# Fitting a nanobody to a Bacillaceae cytosolic protein

A glutamate sits on a beta strand of our target, a cytosolic protein from Bacillaceae, with a histidine and a patch of small side chains nearby. Here we follow a nanobody across that surface, one edit at a time. Every structure and binding verdict below comes from computation, with no experimental measurement behind it.

The target: MPILRPIMGRFEKQCETSDQHLDPTLQTRYYKKNSSELFLLLEQLLRRKQNLRIISSSREHGEIAAELNGAKKCFAVITVTGLMPLETAVDITISTEQSSPLGIYPTLKKELLSLYDAINNEFEFIGAGRYGNK

The starting nanobody: QVQLVESGGGLVQPGGSLRLSCAASGSTFFIFRMGWYRQAPGEQRESVASMNRGGGPYYADSVKGRFTISRDNAKNTVALQMNSLKPEDTAVYYCHAVQYRGSRIYQYWGQGTQVTVSS

Co-folded model of the target and the binder:
């Protein structure tokens, strides 16, 4: 059975991940790597991506802010949080100042999941939503 | 545009406890980092504790083990539980927030709340 999304949700200009997100694909993803090492390697990965420009990178706060220049200009904030020596959470927020006639949220979600795909290709994924979604 | 409102300061004896609270309002854009700075008379403002939106608490060495920061992203609130207070903790405590809006980085400060640790 398809689940209808509320029409107002399609026009949201911000899309984020969280452990308890109702959309399983937007639940926080966890990786088997030390948080400091993951942060440095993630920063290198992002510098290699086409149409992505790092605006700000803070190792102290585990934050990388980047501009994405695809079909719509978007802005990502990626956070890296170490829980245990080999258990690191990565959260992503995508936002935009632009709009779309049918709503911009699906575009934001697509960009967010594309970033996670790249991260999953580089690091060992171990679970989502505090491991409720493997 | 973002307004930060602190509460919870006051006068306390050494060894006592206080809980500071701060609420952010005035924007529908996410607040990415929230935290606390403090400034004693004649000193530079210094970072005390902060959390990014995914968690990841940071503490200054001088407060580790005594202070605990917590955050509620849905309410845009941050709190600082201060235990085992020392006279050296006497300062004005400022709520601080960082917001990314497009490519721009905005910082916001509260008005400050006085914490005095004295016998």

Residues are numbered sequentially along each chain, without an antibody numbering scheme. In the starting model, that glutamate, target Glu63, forms a salt bridge with binder Arg33 and a hydrogen bond with binder Tyr100.

All three binding loops, or CDRs, take part. From CDR1, Phe30 rests against target Gln14, Glu16 and Thr93, while Phe32 covers target Val77 and Thr93. From CDR2, Asn52 hydrogen-bonds to the backbone of target His61, and Arg53 pairs with target Glu16. CDR3 lays Tyr100 over target Ala65 and Val77.

Each mutant is built on, and compared with, the best design so far, called the baseline.

## The margins of CDR2 and CDR3

Given P57A, the mutant is expected to surpass the starting design in binding, and it becomes the baseline. Neither proline nor alanine at this CDR2 position keeps a contact with the target, so releasing proline's backbone constraint may help indirectly. Binder Ser50, Asn52 and Arg53 gain hydrogen bonds to target His61, Thr81 and the Thr17 backbone, respectively, while CDR1 loses its backbone bonds to target Gln14.

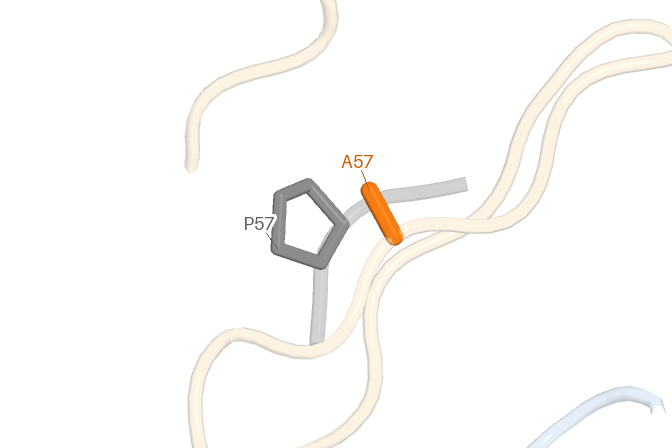
P57A, with the old side chain gray and the new one orange; target residues, blue in close-ups, are too distant to appear. These views use one predicted model apiece and draw its polar contacts as dashes; the text counts only contacts that most of the models share.

Our calculations indicate that G102W is roughly neutral toward complex formation, so glycine stays. This CDR3 glycine only grazes target Phe75 and Glu97, whereas tryptophan lies against target Thr96 and Glu97 and hydrogen-bonds to the latter. CDR2 meanwhile loses its bonds to target Thr81 and Thr17, which may offset the added contact.

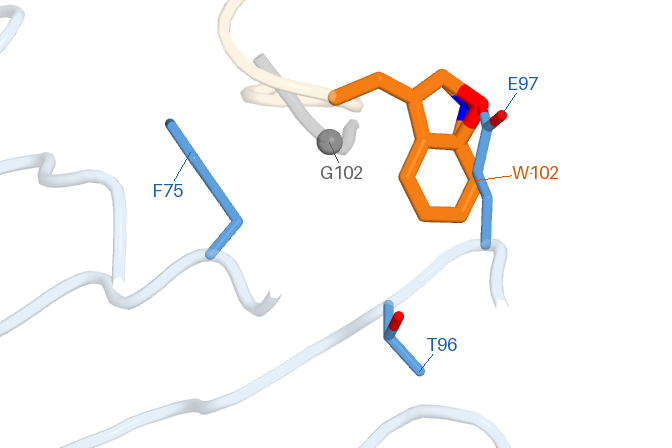
G102W beside target Phe75, Thr96 and Glu97.

G56K is a large predicted loss for binding. The CDR2 glycine just brushes target Thr81; lysine presses against it, and the pose shifts. Binder Asn52 loses its contacts with target His61, Thr79 and Thr81, suggesting that a long side chain here dislodges the neighboring part of the loop.

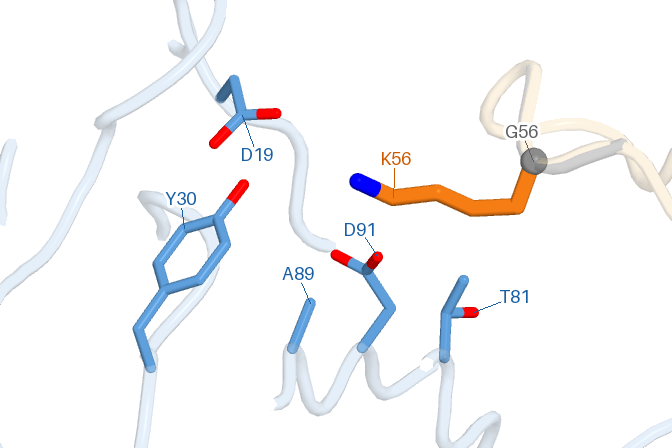
G56K, with the old binder overlaid on the new pose, near target Asp19, Tyr30, Thr81, Ala89 and Asp91.

## The polar contacts of CDR2

Given R53W, the mutant is expected to fall far short of the baseline in binding. In the baseline, binder Arg53 lies against target Asp91 and hydrogen-bonds to target Thr93 and the Thr17 backbone. With tryptophan, no reliable arrangement of the complex emerges. A broad, rigid ring probably fits poorly where a flexible polar chain reaches.

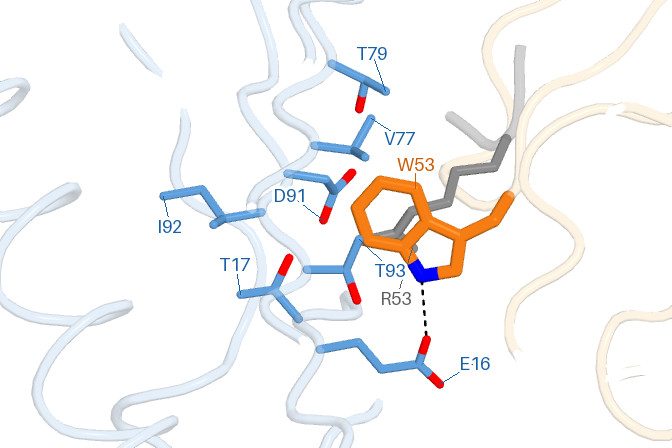
R53W among target residues including Glu16, Thr17, Asp91 and Thr93.

Our calculations indicate that N52S strongly disfavors complex formation. Binder Asn52 sits against target Glu63 and Thr79 while hydrogen-bonding to target Thr81 and the His61 backbone. Serine is also polar, but may be too short to span those partners. The mutant's placement is too uncertain for its contacts to be read.

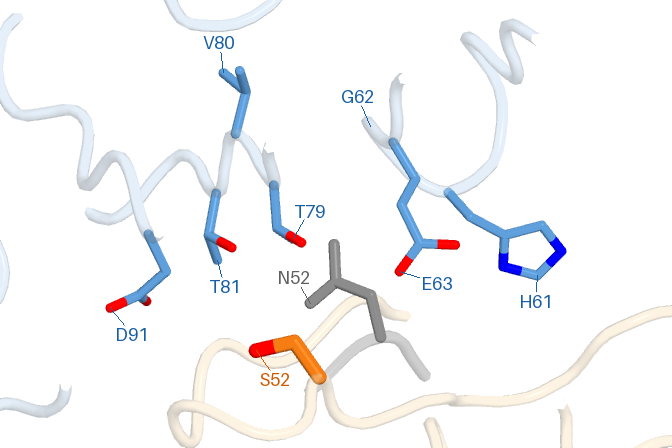
N52S among target residues including His61, Glu63, Thr79 and Thr81.

R53Q is predicted to be about binding-neutral and is not kept. Glutamine gives up arginine's contacts with target Thr17, Asp91 and Thr93, settling against target Phe75 and Val77 in a different pose. Because the nanobody sits differently, the tie does not show that glutamine can do arginine's job.

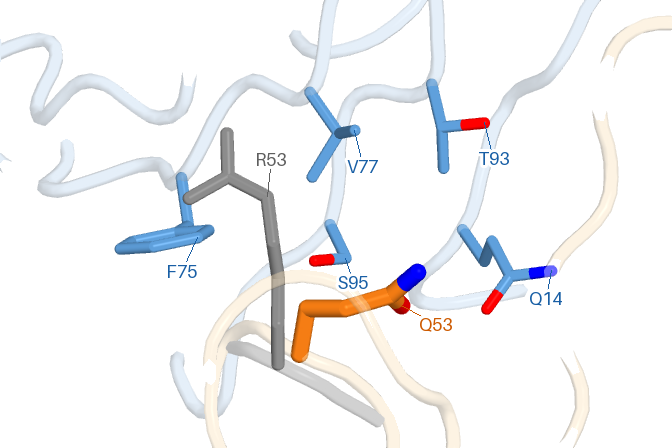
R53Q, with the old binder overlaid on the new pose, near target Gln14, Phe75, Val77, Thr93 and Ser95.

Given R53K, the mutant is expected to bind less well than the baseline. Lysine keeps the positive charge and forms a salt bridge with target Glu16, but arginine's contacts disappear, as does the bond from binder Asn52 to target Thr81. Charge alone seems insufficient: arginine's flat tip can donate hydrogen bonds over a wider span than lysine's amine.

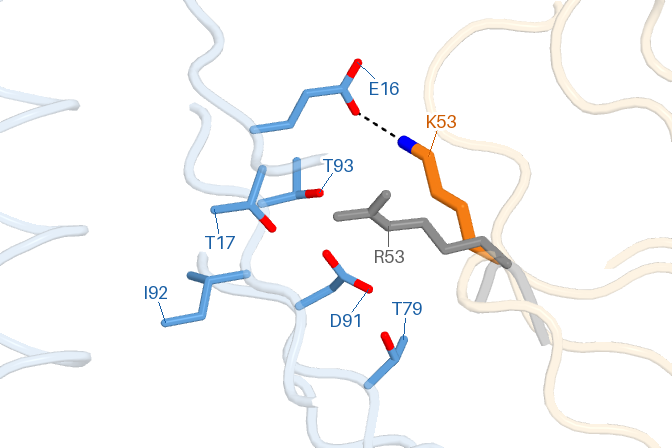
R53K among target residues including Glu16, Thr17, Asp91 and Thr93.

## CDR1 and CDR3 across the strands

Our calculations indicate that R33K strongly disfavors complex formation. Binder Arg33 lies against target His61 and Glu63, forming a salt bridge with the latter, while the lysine mutant yields no trustworthy pose. Arginine's planar guanidinium group can rest on a ring while pairing with a carboxylate, a combination lysine probably cannot reproduce here.

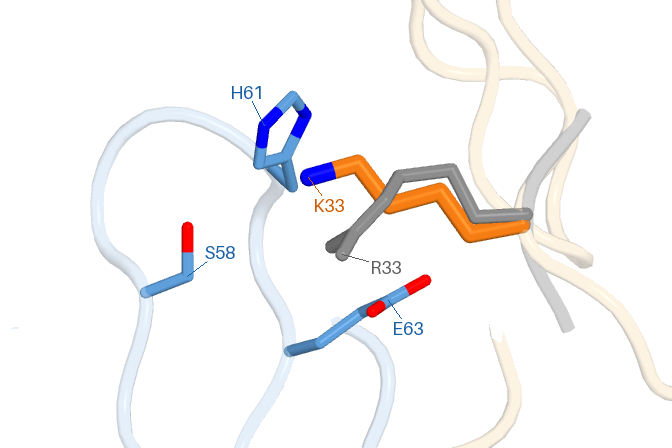
R33K, with the mutant overlaid on the earlier pose, near target Ser58, His61 and Glu63.

F30I is a predicted gain for binding and joins P57A in the baseline. Since P57A, binder Phe30 has rested only on target Gln14; isoleucine reaches target Glu16 and Thr93 as well. The compact, branched chain appears to fit these strand residues better than a ring does. Binder Arg53 also gains contact with target Thr79, and binder Tyr100 nestles against target Glu63.

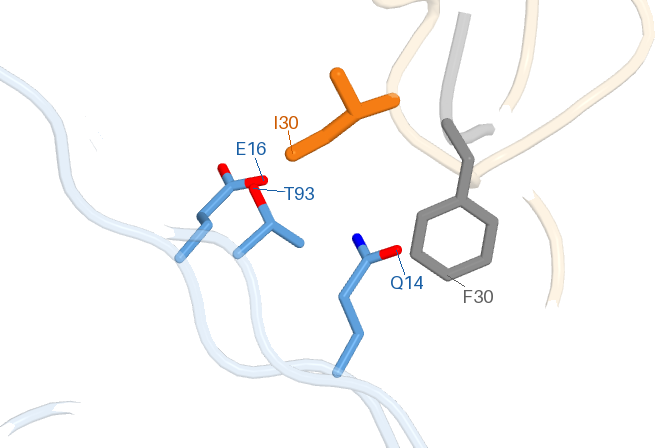
F30I beside target Gln14, Glu16 and Thr93.

Given G102T, the mutant is expected to fall short of this new baseline in binding. Where glycine skims target Phe75, threonine leans on target Glu97, and binder Ser103 gains a hydrogen bond to target Glu67. These added contacts do not explain the loss, though a branched residue might strain the CDR3 backbone.

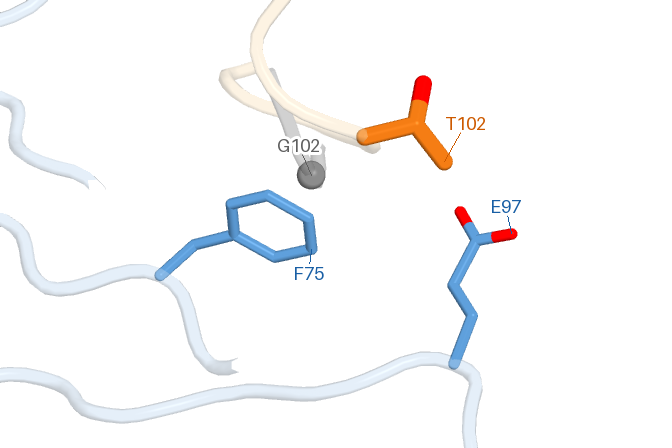
G102T beside target Phe75 and Glu97.

Our calculations indicate that F32G leaves complex formation about unchanged, so the baseline stands. Removing the ring sacrifices its contact with target Val77 and Thr93, leaving only a faint touch on target Glu63. Despite some other lost contacts, CDR1 neighbors seem to compensate: binder Ile30 reaches target Val77 and Ser95, and binder Phe29 meets target Glu97.

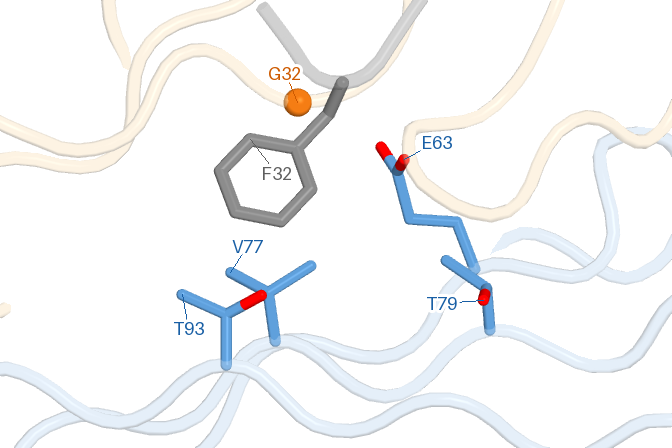
F32G beside target Glu63, Val77, Thr79 and Thr93.

R33E is a large loss for predicted binding. It replaces the positive partner of target Glu63 with a negative charge, which would likely be repelled. The nanobody adopts a different pose, where its Glu33 forms a salt bridge with target Arg5 and a hydrogen bond with target Gln14, yet sits close to another acid, target Glu16.

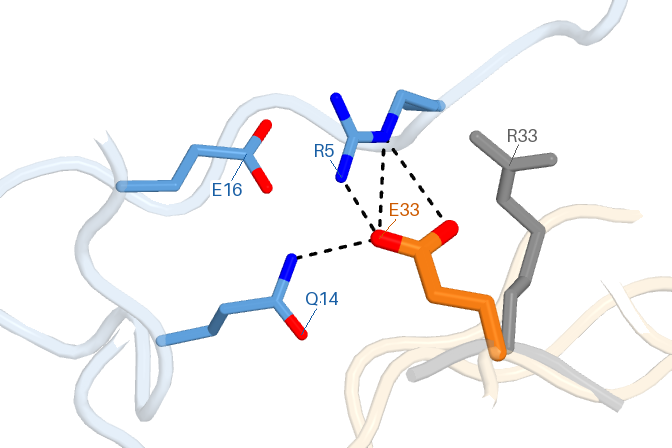
R33E, with the old binder overlaid on the new pose, near target Arg5, Gln14 and Glu16.

## Around target Ser56 and Gln14

Given I105T, the mutant is expected to roughly equal the baseline in binding, and isoleucine stays. Both side chains at this CDR3 position make only glancing contact with target Ser56. Trading a hydrophobic group for a smaller polar one plausibly matters little when so little of it meets the target.

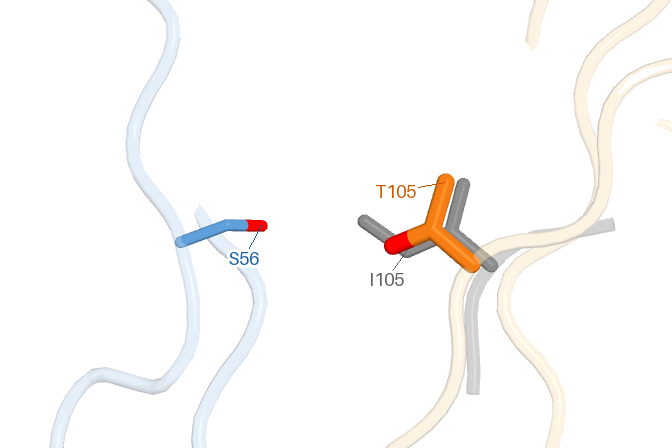
I105T beside target Ser56.

Our calculations indicate that T28S is essentially neutral toward complex formation, and it is not carried forward. In this baseline, binder Thr28 only skirts target Gln14, and serine holds no lasting contact. The methyl group that distinguishes them appears to contribute little at this edge of CDR1.

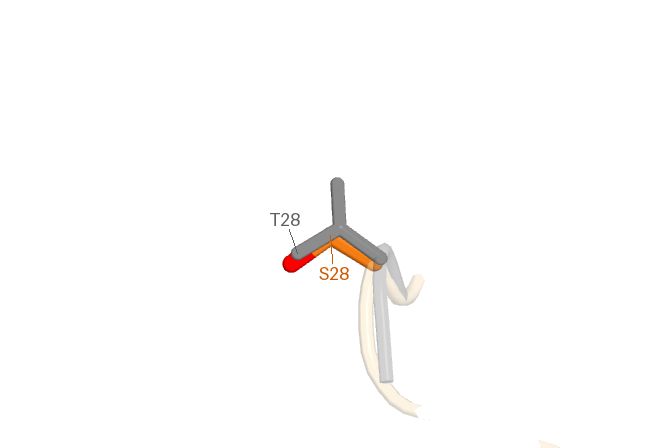
T28S, with no target residue near enough to be drawn.

I30D is a large predicted loss for binding. Isoleucine's fit against target Gln14, Glu16 and Thr93 dwindles to a slight touch on Gln14, and binder Arg53 loses contact with target Thr79. Aspartate offers less nonpolar surface and brings a negative charge toward target Glu16; both probably count against it.

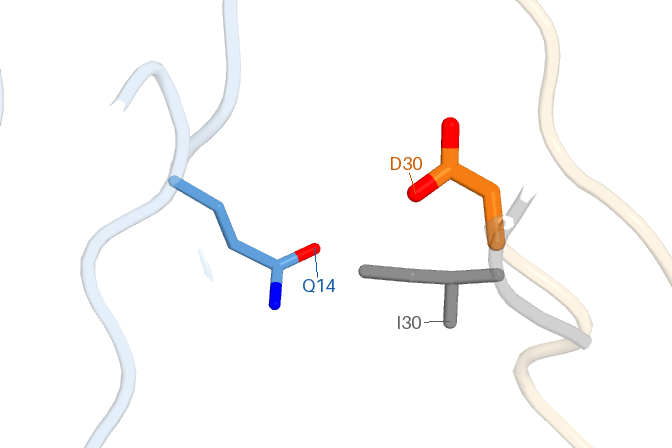
I30D, with the old binder overlaid on the new pose, near target Gln14.

## Around target Glu63 and Val77

Given F32N, the mutant is expected to surpass the baseline in binding, and the edit is kept. Asparagine only lightly meets target Glu63, Val77 and Thr93, where phenylalanine covered the latter two. Elsewhere, binder Thr28 and Ile30 gain backbone hydrogen bonds to target Gln14, binder Arg53 trades target Thr17 and Thr79 for a salt bridge with Glu16, and binder Asn52 lets go of target Thr81. The benefit may lie in this resettling, since removing the ring with glycine gave only a tie.

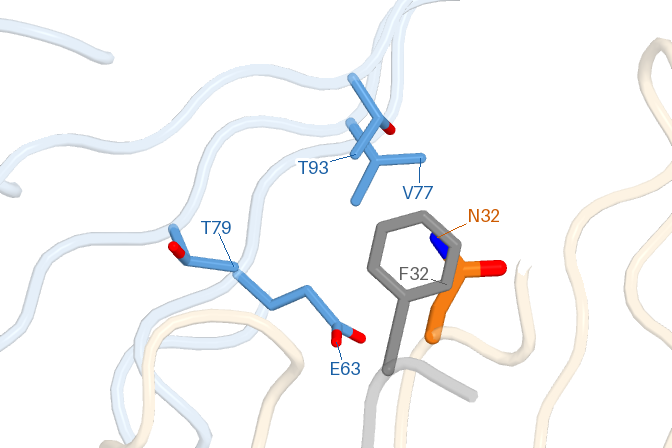
F32N beside target Glu63, Val77, Thr79 and Thr93.

Our calculations indicate that Y100R strongly disfavors complex formation. Binder Tyr100 hydrogen-bonds to target Glu63 and spreads over Glu63, Ala65 and Val77. Of those, arginine retains only Ala65, and it bonds to target Ser56 without pairing with the glutamate. This patch seems to suit a ring with a polar tip better than a flexible positive chain.

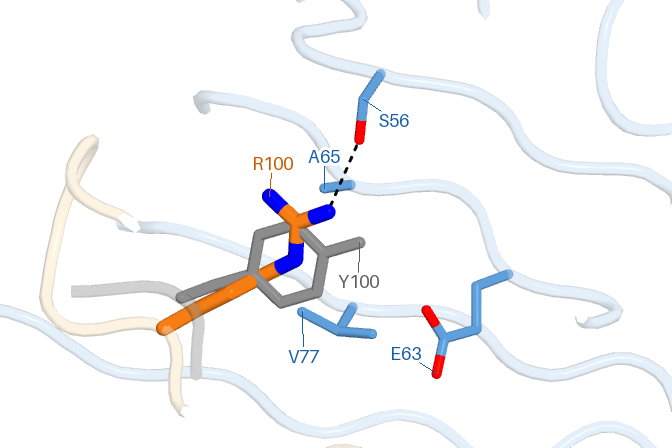
Y100R beside target Ser56, Glu63, Ala65 and Val77.

N52S, now made on a baseline that includes F30I/F32N, is a predicted loss for binding. Asparagine's hydrogen bond to the target His61 backbone and its snug contact with Thr79 give way to faint contacts with target His61, Glu63, Thr79 and Thr81. The penalty is milder than before, but both results suggest that serine lacks the necessary reach.

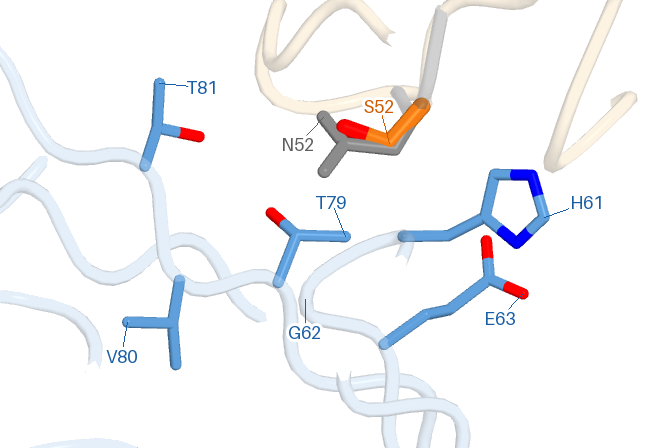
N52S among target residues including His61, Gly62, Glu63, Thr79 and Thr81.

## The whole interface

The best design overall carries F30I/F32N/P57A. It is predicted to bind far better than the starting nanobody, and its interface is modelled with confidence.

Its sequence: QVQLVESGGGLVQPGGSLRLSCAASGSTFIINRMGWYRQAPGEQRESVASMNRGGGAYYADSVKGRFTISRDNAKNTVALQMNSLKPEDTAVYYCHAVQYRGSRIYQYWGQGTQVTVSS

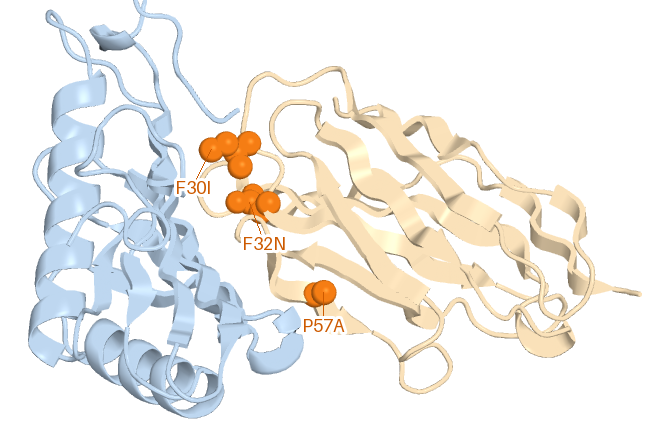
The final complex, with the target pale blue, the binder pale orange and the side chains changed by F30I/F32N/P57A as orange spheres.

The predictions favor a binder organized around target His61 and Glu63. That means arginine at binder position 33 to combine ring contact with a salt bridge, asparagine at 52 to reach the His61 backbone, and tyrosine at 100 to bond with Glu63 while covering target Ala65 and Val77. Binder Ser50 and Tyr58 also meet target His61 in the final model, though no edit tests them.

Near target Gln14 and Glu16, the models prefer a branched hydrophobic side chain at binder position 30. Arginine suits 53, where glutamine ties only in another pose. Asparagine at 32 and alanine at 57 appear to help through their neighbors, while the edits at 28 and 105 make little difference and neither replacement at 102 beats glycine.

The predictions argue against acids at binder positions 30 and 33, lysine as a stand-in for arginine at 33 or 53, tryptophan at 53 and a long side chain at 56. They also discourage shortening Asn52 or trading the ring of Tyr100 for a positive charge. Even on this acidic surface, they favor side chains whose shape and reach fit as well as their charge.